# Editing a minibinder against a ribonuclease P protein

Target, the ribonuclease P protein component from Micrococcales: MLPARFRMRHGDEFAQAISSGARSSTRRVVVHFFTGSTRAETARVGFVVSKAVGGAVQRNQVKRRLRAVMAEDLTELPTGAEVVVRALPSAAGASFAELRGDLRRSWRRAQEKDHRRHGSRVPTGGRVR

Starting design, a minibinder of 63 residues: QPYDTEEDREARRFARRFIARARREGIPDPRAEFEREAREYAKKRGDPDFLYPLMYHFYAEAQ

Predicted starting complex, target first:
């Protein structure tokens, strides 16, 4: 379970990761990863599971599984990281192992892209390559 | 873009229409106005999480 202190609570956190973060995706998930906060805060992870994924039961199951994957990886996230995970429709049919593999690959790639951008950081609002 | 979902197509169209209008009308703070309109759109759609594809496509289409 992802502890509440690591969950995004406000739209401003989501907006920062989406506008300024680096993006990576698989067929099942899209990840936005931003490490630009100068505040010494815990990592924050937000989840977007829209109606395209399925009915309410299915969306809740997908969200719960994605939370579980990110909870496993919490100690690897840098301080101040803001991570948004968006489920795509094919996430509904995936096994837990498939979601885990997709999500881990995606957030690590997004983090690496974000890190390269921070080599000479310019806060201009994110454009995902 | 690995997948071009129906949601992403809808969000991109919304963003493109807004950007064209904002240029035509000279909207002073397009980001702020887009966010207000996008929140209302997602609310009327009954899907508040749809805000985030809308914002993503606004940033992508603005540059």
């Amino acid at each position: 379970m992802l502890p509440a202190r690591f969950r995004m609570r406000h739209g401003d956190e989501f907006a920062q990761a989406i506008s300024s973060g680096a993006r990576s995706s698989t067929r099942r998930v899209v990840v936005h990863f931003f490490t630009g906060s100068t505040r010494a805060e815990t990592a924050r992870v937000g989840f977007v599971v829209s109606k395209a994924v399925g009915g309410a039961v299915q969306r809740n199951q997908v969200k719960r599984r994605l939370r579980a994957v990110m909870a496993e990886d919490l100690t690897e996230l840098p301080t101040g990281a803001e991570v948004v995970v968006r489920a795509l429709p094919s996430a509904a049919g995936a096994s837990f192992a498939e979601l885990r593999g997709d999500l881990r690959r995606s957030w690590r790639r997004a983090q690496e892209k974000d890190h390269r951008r921070h080599g000479s950081r310019v806060p201009t609002g994110g454009r995902v390559r | 873009q690995p997948y071009d979902t129906e949601e992403d197509r809808e969000a991109r169209r919304f963003a493109r229409r807004f950007i064209a209008r904002a240029r035509r009308e000279g909207i002073p703070d397009p980001r702020a106005e887009f966010e207000r309109e996008a929140r209302e759109y997602a609310k009327k759609r009954g899907d508040p999480d749809f805000l985030y594809p809308l914002m993503y496509h606004f940033y992508a289409e603005a540059q």

The site spanned strands of the target and the helices and loops beside them, with a hydrophobic patch (F14, I18, V48) and several basic residues (R23, K51, R86). From the binder's third helix, Y52 rested on the patch, Y56 on target I18, R23 and H32, and Y59 on target I18 and S19. Binder E7 and D8, in the first helix, formed salt bridges with target R86.

All structures were computed, and the effect of each edit on binding was judged from a model's rating of the interface, with nothing measured by experiment. Each trial edited the best design so far, called the template.

1. Y52P left computed binding about the same. The tyrosine had lain against target F14, I18 and V48, whereas proline kept no steady contact. The binder shifted: its E7 lost the salt bridge to target R86, while its Q1 gained a hydrogen bond to target R23 and its R31 met target D12. The gains may have offset the losses. The template was unchanged.

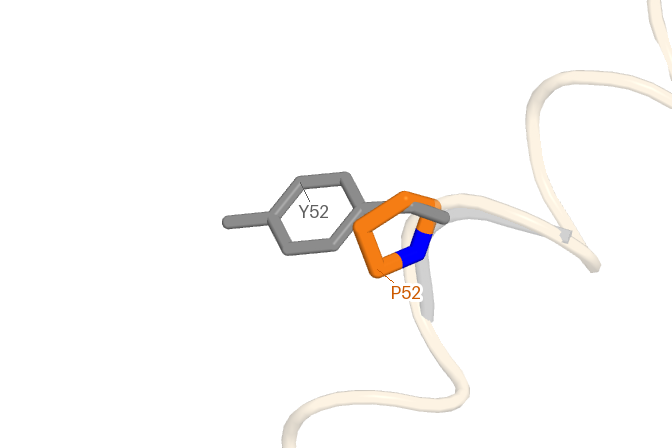
Y52P, with the old binder laid onto the new pose; in the close-ups the old side chain is gray, the new one orange, and target residues, when near enough to be drawn, blue. Only one of the repeated predictions is pictured each time, with dashes for its possible hydrogen bonds; some don't hold up in repeat predictions, and the text doesn't count them.

2. Y3N was predicted to bind worse. In the binder's N-terminal loop, Y3 had rested against target T26, R27 and L88 and formed a hydrogen bond to the R27 backbone. The variant could not be placed reliably on the target, so its contacts were unknown. Asparagine was probably too small and polar to replace the ring.

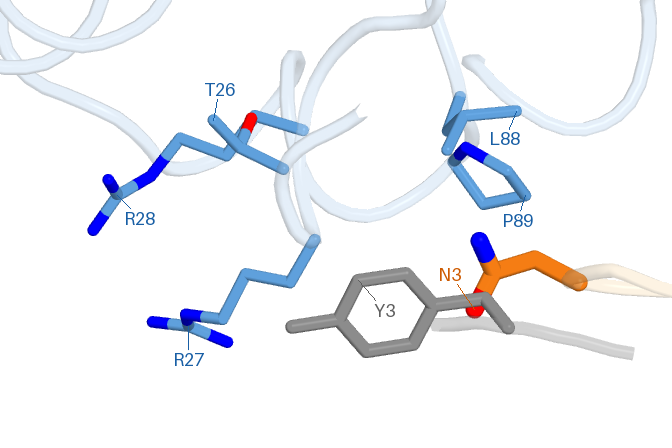
Y3N, shown with target T26, R27, R28, L88 and P89.

3. With E7D, computed binding went down. Besides pairing with target R86, the glutamate had formed a hydrogen bond to target S50 and touched A52. Aspartate kept the charge but gave no dependable pose. Being a methylene group shorter, it may have lacked the reach for these partners.

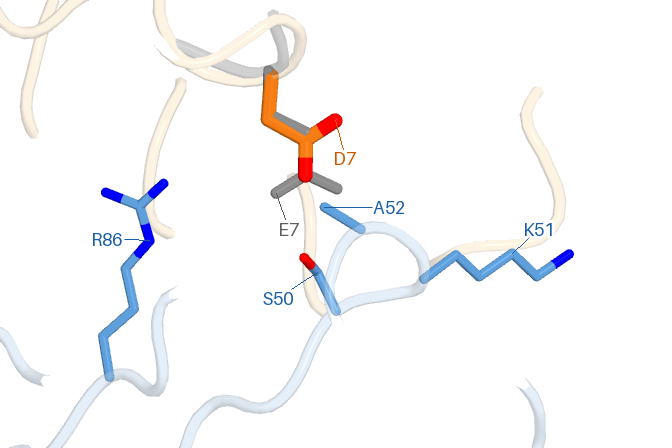
E7D laid onto the earlier pose, beside target S50, K51, A52 and R86.

4. Y3E gave a poorer predicted binder, whose position on the target was uncertain. An acid might seem a good neighbor for target R27, but glutamate lacks the flat surface that tyrosine had laid against T26, R27 and L88. Together with Y3N, this suggested that polar groups could not substitute for the ring's packing.

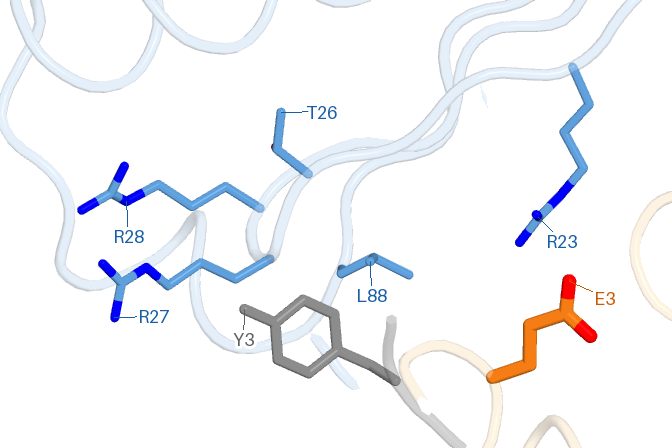
Y3E superimposed on the earlier pose, with target R23, T26, R27, R28 and L88.

5. D8T was inferior by the score. The edit removed the carboxylate that had paired with target R86, and no reliable complex emerged. Threonine is neutral, and its branched side chain is less suited to a helix, so either the lost charge or a disturbed first helix could have contributed.

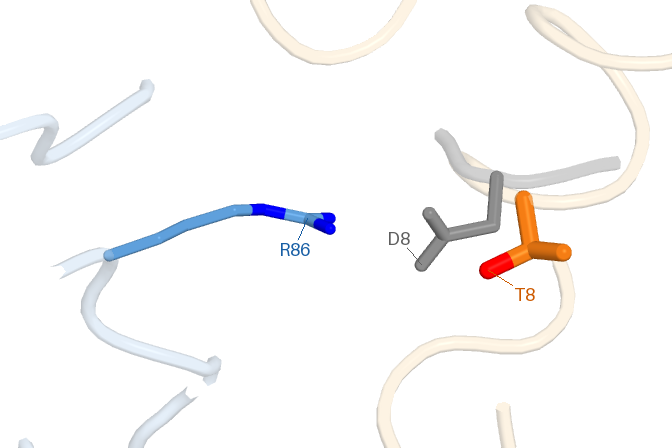
D8T laid onto the earlier pose, next to target R86.

6. Computed binding went down with D49A. This aspartate in the third helix had only grazed target F47, V48 and V49, yet the alanine variant had no trustworthy placement. Such faint contacts did not explain the loss.

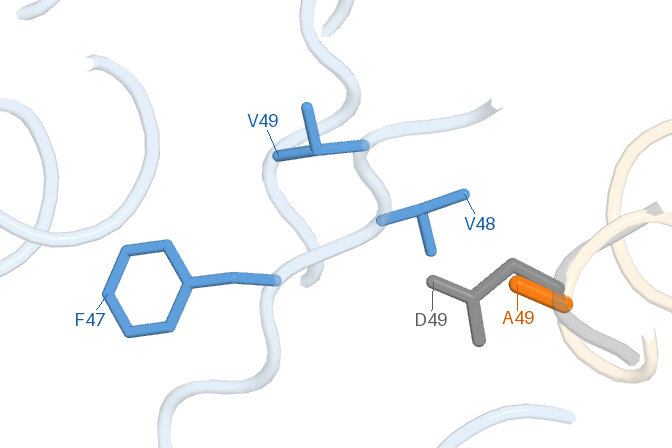
D49A superimposed on the earlier pose, near target F47, V48 and V49.

7. Y52D was about level with the template by the score and was not kept. Aspartate made no lasting contact with target F14, I18 or V48, as might be expected of a charge beside a hydrophobic patch. The binder moved again, its E7 losing target S50 and R86 while its R31 formed a salt bridge with target D12. As with proline, the altered pose may have compensated.

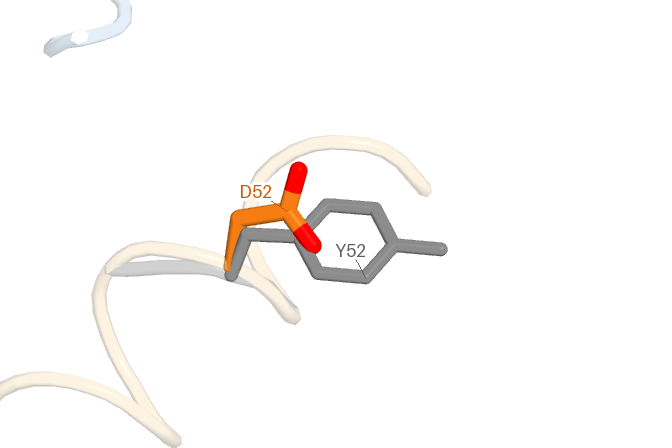
Y52D, with the old binder laid onto the new pose and no target residue near enough to be drawn.

8. Y52F was predicted to bind worse, and its pose was uncertain. Phenylalanine lacks only the hydroxyl of tyrosine and should have suited target F14, I18 and V48. The contacts did not explain why this mild edit cost more than proline or aspartate, which also removed that hydroxyl.

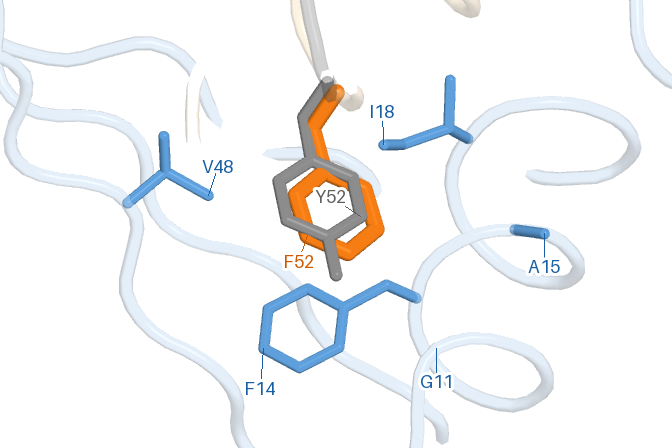
Y52F laid onto the earlier pose, among target G11, F14, A15, I18 and V48.

9. R45K made a poorer predicted binder. The arginine, in the second helix, had made only marginal contact with target K51. Lysine preserved the charge, but the variant could not be positioned with confidence, and the contacts offered no reason. The starting design remained the template.

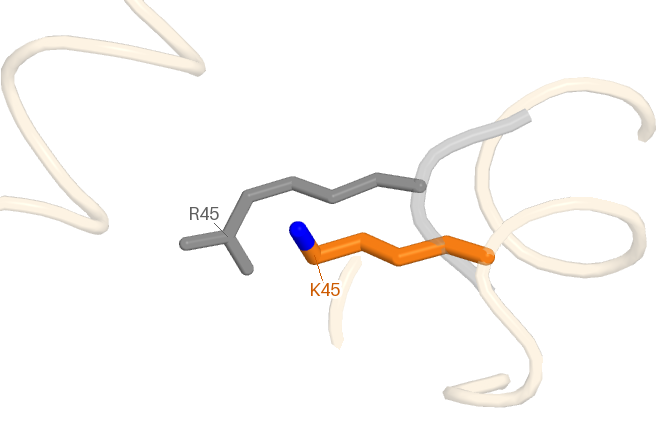
R45K, with no target residue close enough to be drawn.

10. With P53Y, computed binding went up sharply. The proline, in the third helix, had scarcely reached target R86, whereas tyrosine packed against both V48 and R86. Nearby, binder E7 lost its salt bridge to R86 and gained a hydrogen bond to the backbone of target K51. The larger side chain probably filled space left empty over the target's strands, and removing a proline may also have helped the helix. This variant became the template.

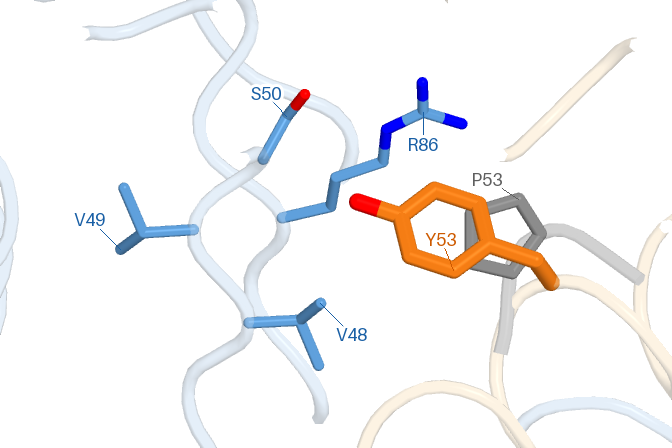
P53Y, shown with target V48, V49, S50 and R86.

11. D8T, repeated on the new template, was predicted to bind far worse. D8 had kept its salt bridge to target R86, and threonine again left the binder without a credible pose. The added packing at binder position 53 evidently did not make this aspartate dispensable.

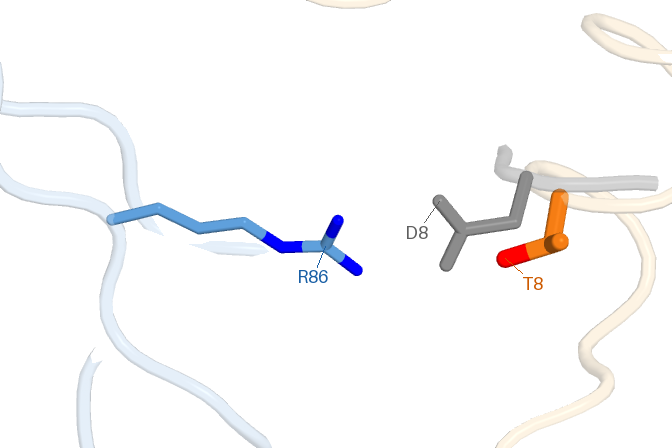
D8T in the Y53 design, laid onto the earlier pose beside target R86.

12. E7H was far inferior by the score. In this template the glutamate had formed hydrogen bonds with target S50 and the backbone of K51; with histidine, no dependable arrangement was found. A bulkier, mostly neutral ring was probably a poor match for a spot that had held a flexible carboxylate.

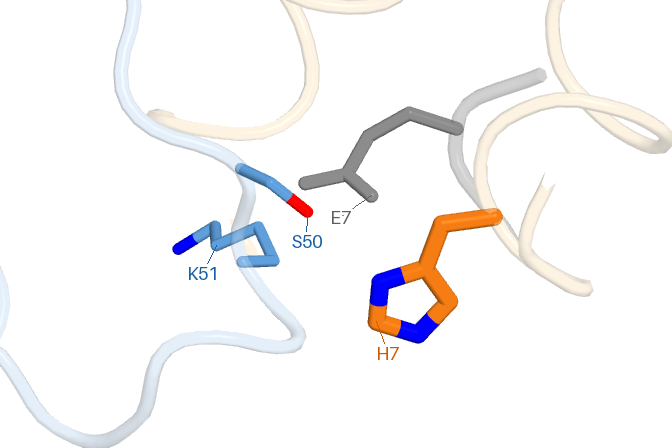
E7H, shown with target S50 and K51.

13. D8E sent computed binding down steeply, and the pose became unreliable. Glutamate could in principle have kept the salt bridge to target R86, but its extra methylene group may have misplaced the charge. This mirrored E7D: each of the neighboring acids seemed to need its own length.

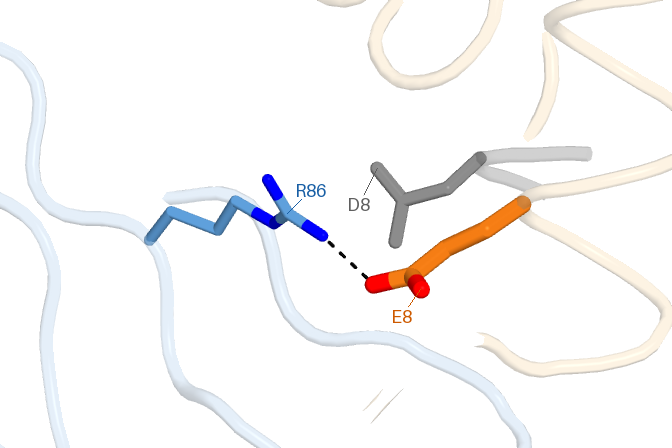
D8E, shown with target R86.

14. Y53Q produced a much poorer predicted binder. Where tyrosine had pressed against target V48 and R86, glutamine only brushed S50, K51 and R86. The binder shifted, and its Y52 lost contact with target F14, I18 and H32. Nonpolar bulk at position 53 therefore appeared to help seat the adjacent part of the helix as well.

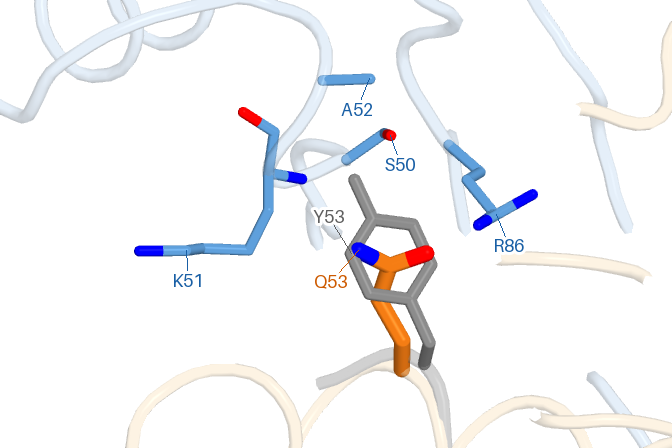
Y53Q, with the old binder laid onto the new pose, near target S50, K51, A52 and R86.

15. Y56E was predicted to bind better. In the third helix, the tyrosine had lain against target R23 and H32, with a hydrogen bond to R23. Glutamate stayed against R23, now in a salt bridge, and formed a hydrogen bond to H32, so its negative charge probably suited this basic stretch of strand. Binder Y3 also gained a hydrogen bond to target R23, as did binder Y53 to the backbone of target S50. The template now carried P53Y/Y56E.

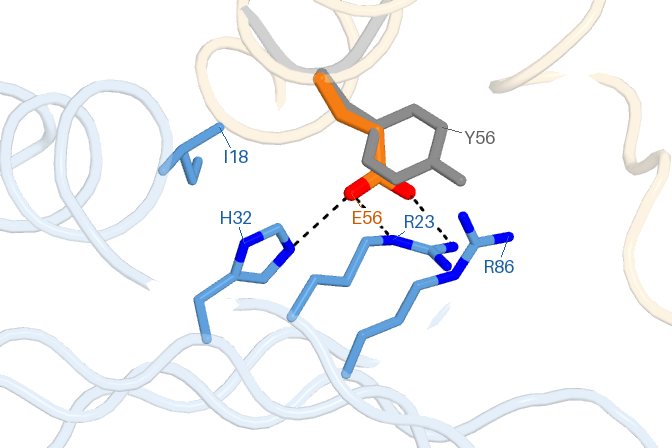
Y56E, surrounded by target I18, R23, H32 and R86.

16. Y53I was superior by the score. Isoleucine kept the packing against target V48 and R86 but gave up the hydrogen bond to the S50 backbone. Binder E7 regained its salt bridge with R86 and lost its bond to the backbone of target K51, while the backbone of binder G46 recovered a hydrogen bond to K51. Neither ring nor hydroxyl was needed in this template, and a compact hydrophobic side chain may have let the neighbors settle more favorably. The edit was carried forward.

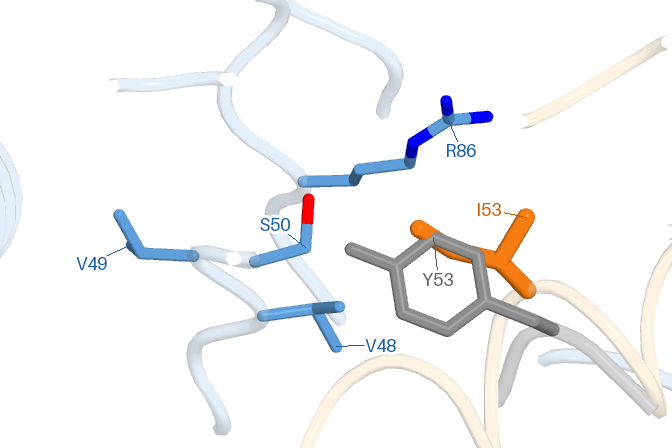
Y53I, shown with target V48, V49, S50 and R86.

17. D49Y made no clear difference to computed binding. By now the aspartate rested on target V48 and V49, with a hydrogen bond to the V49 backbone. Tyrosine lost that bond but extended the packing to target S50 and formed a hydrogen bond to K63. The exchange appeared roughly even, and the template kept D49.

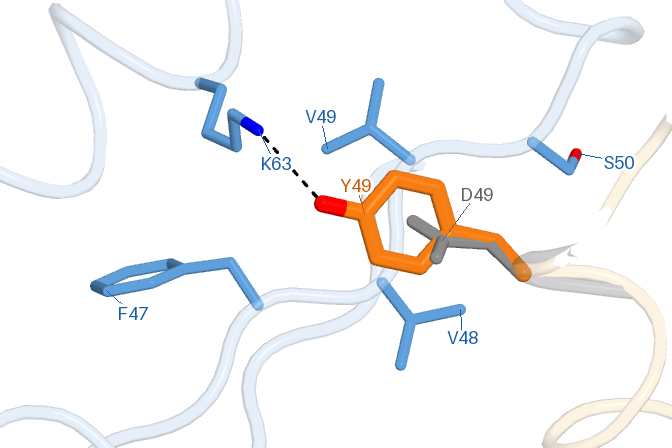
D49Y, shown with target F47, V48, V49, S50 and K63.

The best design was that of trial 16, which differed from the start by P53I/Y56E. It was predicted to bind far better than the starting design, and its interface was modelled with confidence.

Final design: QPYDTEEDREARRFARRFIARARREGIPDPRAEFEREAREYAKKRGDPDFLYILMEHFYAEAQ

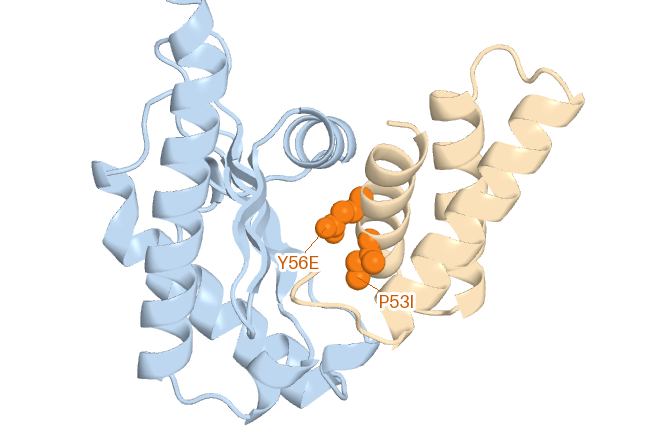
The whole final complex, with the target pale blue, the binder pale orange and the side chains changed by P53I/Y56E as orange spheres.

The predictions favored a hydrophobic side chain at binder position 53, against target V48 and R86. Filling this spot gave the largest gain; isoleucine did best, while proline and glutamine did poorly. At position 56 they favored glutamate, which paired first with target R23 and, in the final design, with R86 while resting on I18 and H32. Binder Y52, M55 and Y59 covered the target helix running from G11 to S19, although the last two were never edited and position 52 gave no simple rule.

Near the binder's N-terminus, the predictions favored tyrosine at position 3, finally seated on target R23, S25, V30 and L88, with glutamate at 7 and aspartate at 8 both facing target R86. They argued against replacing that ring with asparagine or glutamate, and against neutralizing either acid or changing its length. Binder position 49 accepted aspartate or, in the last template, tyrosine, whereas D49A, Y52F and R45K were all unfavorable in the starting design. Overall, the favored binder combined hydrophobic packing around target V48 and I18 with acids of the right reach around R86.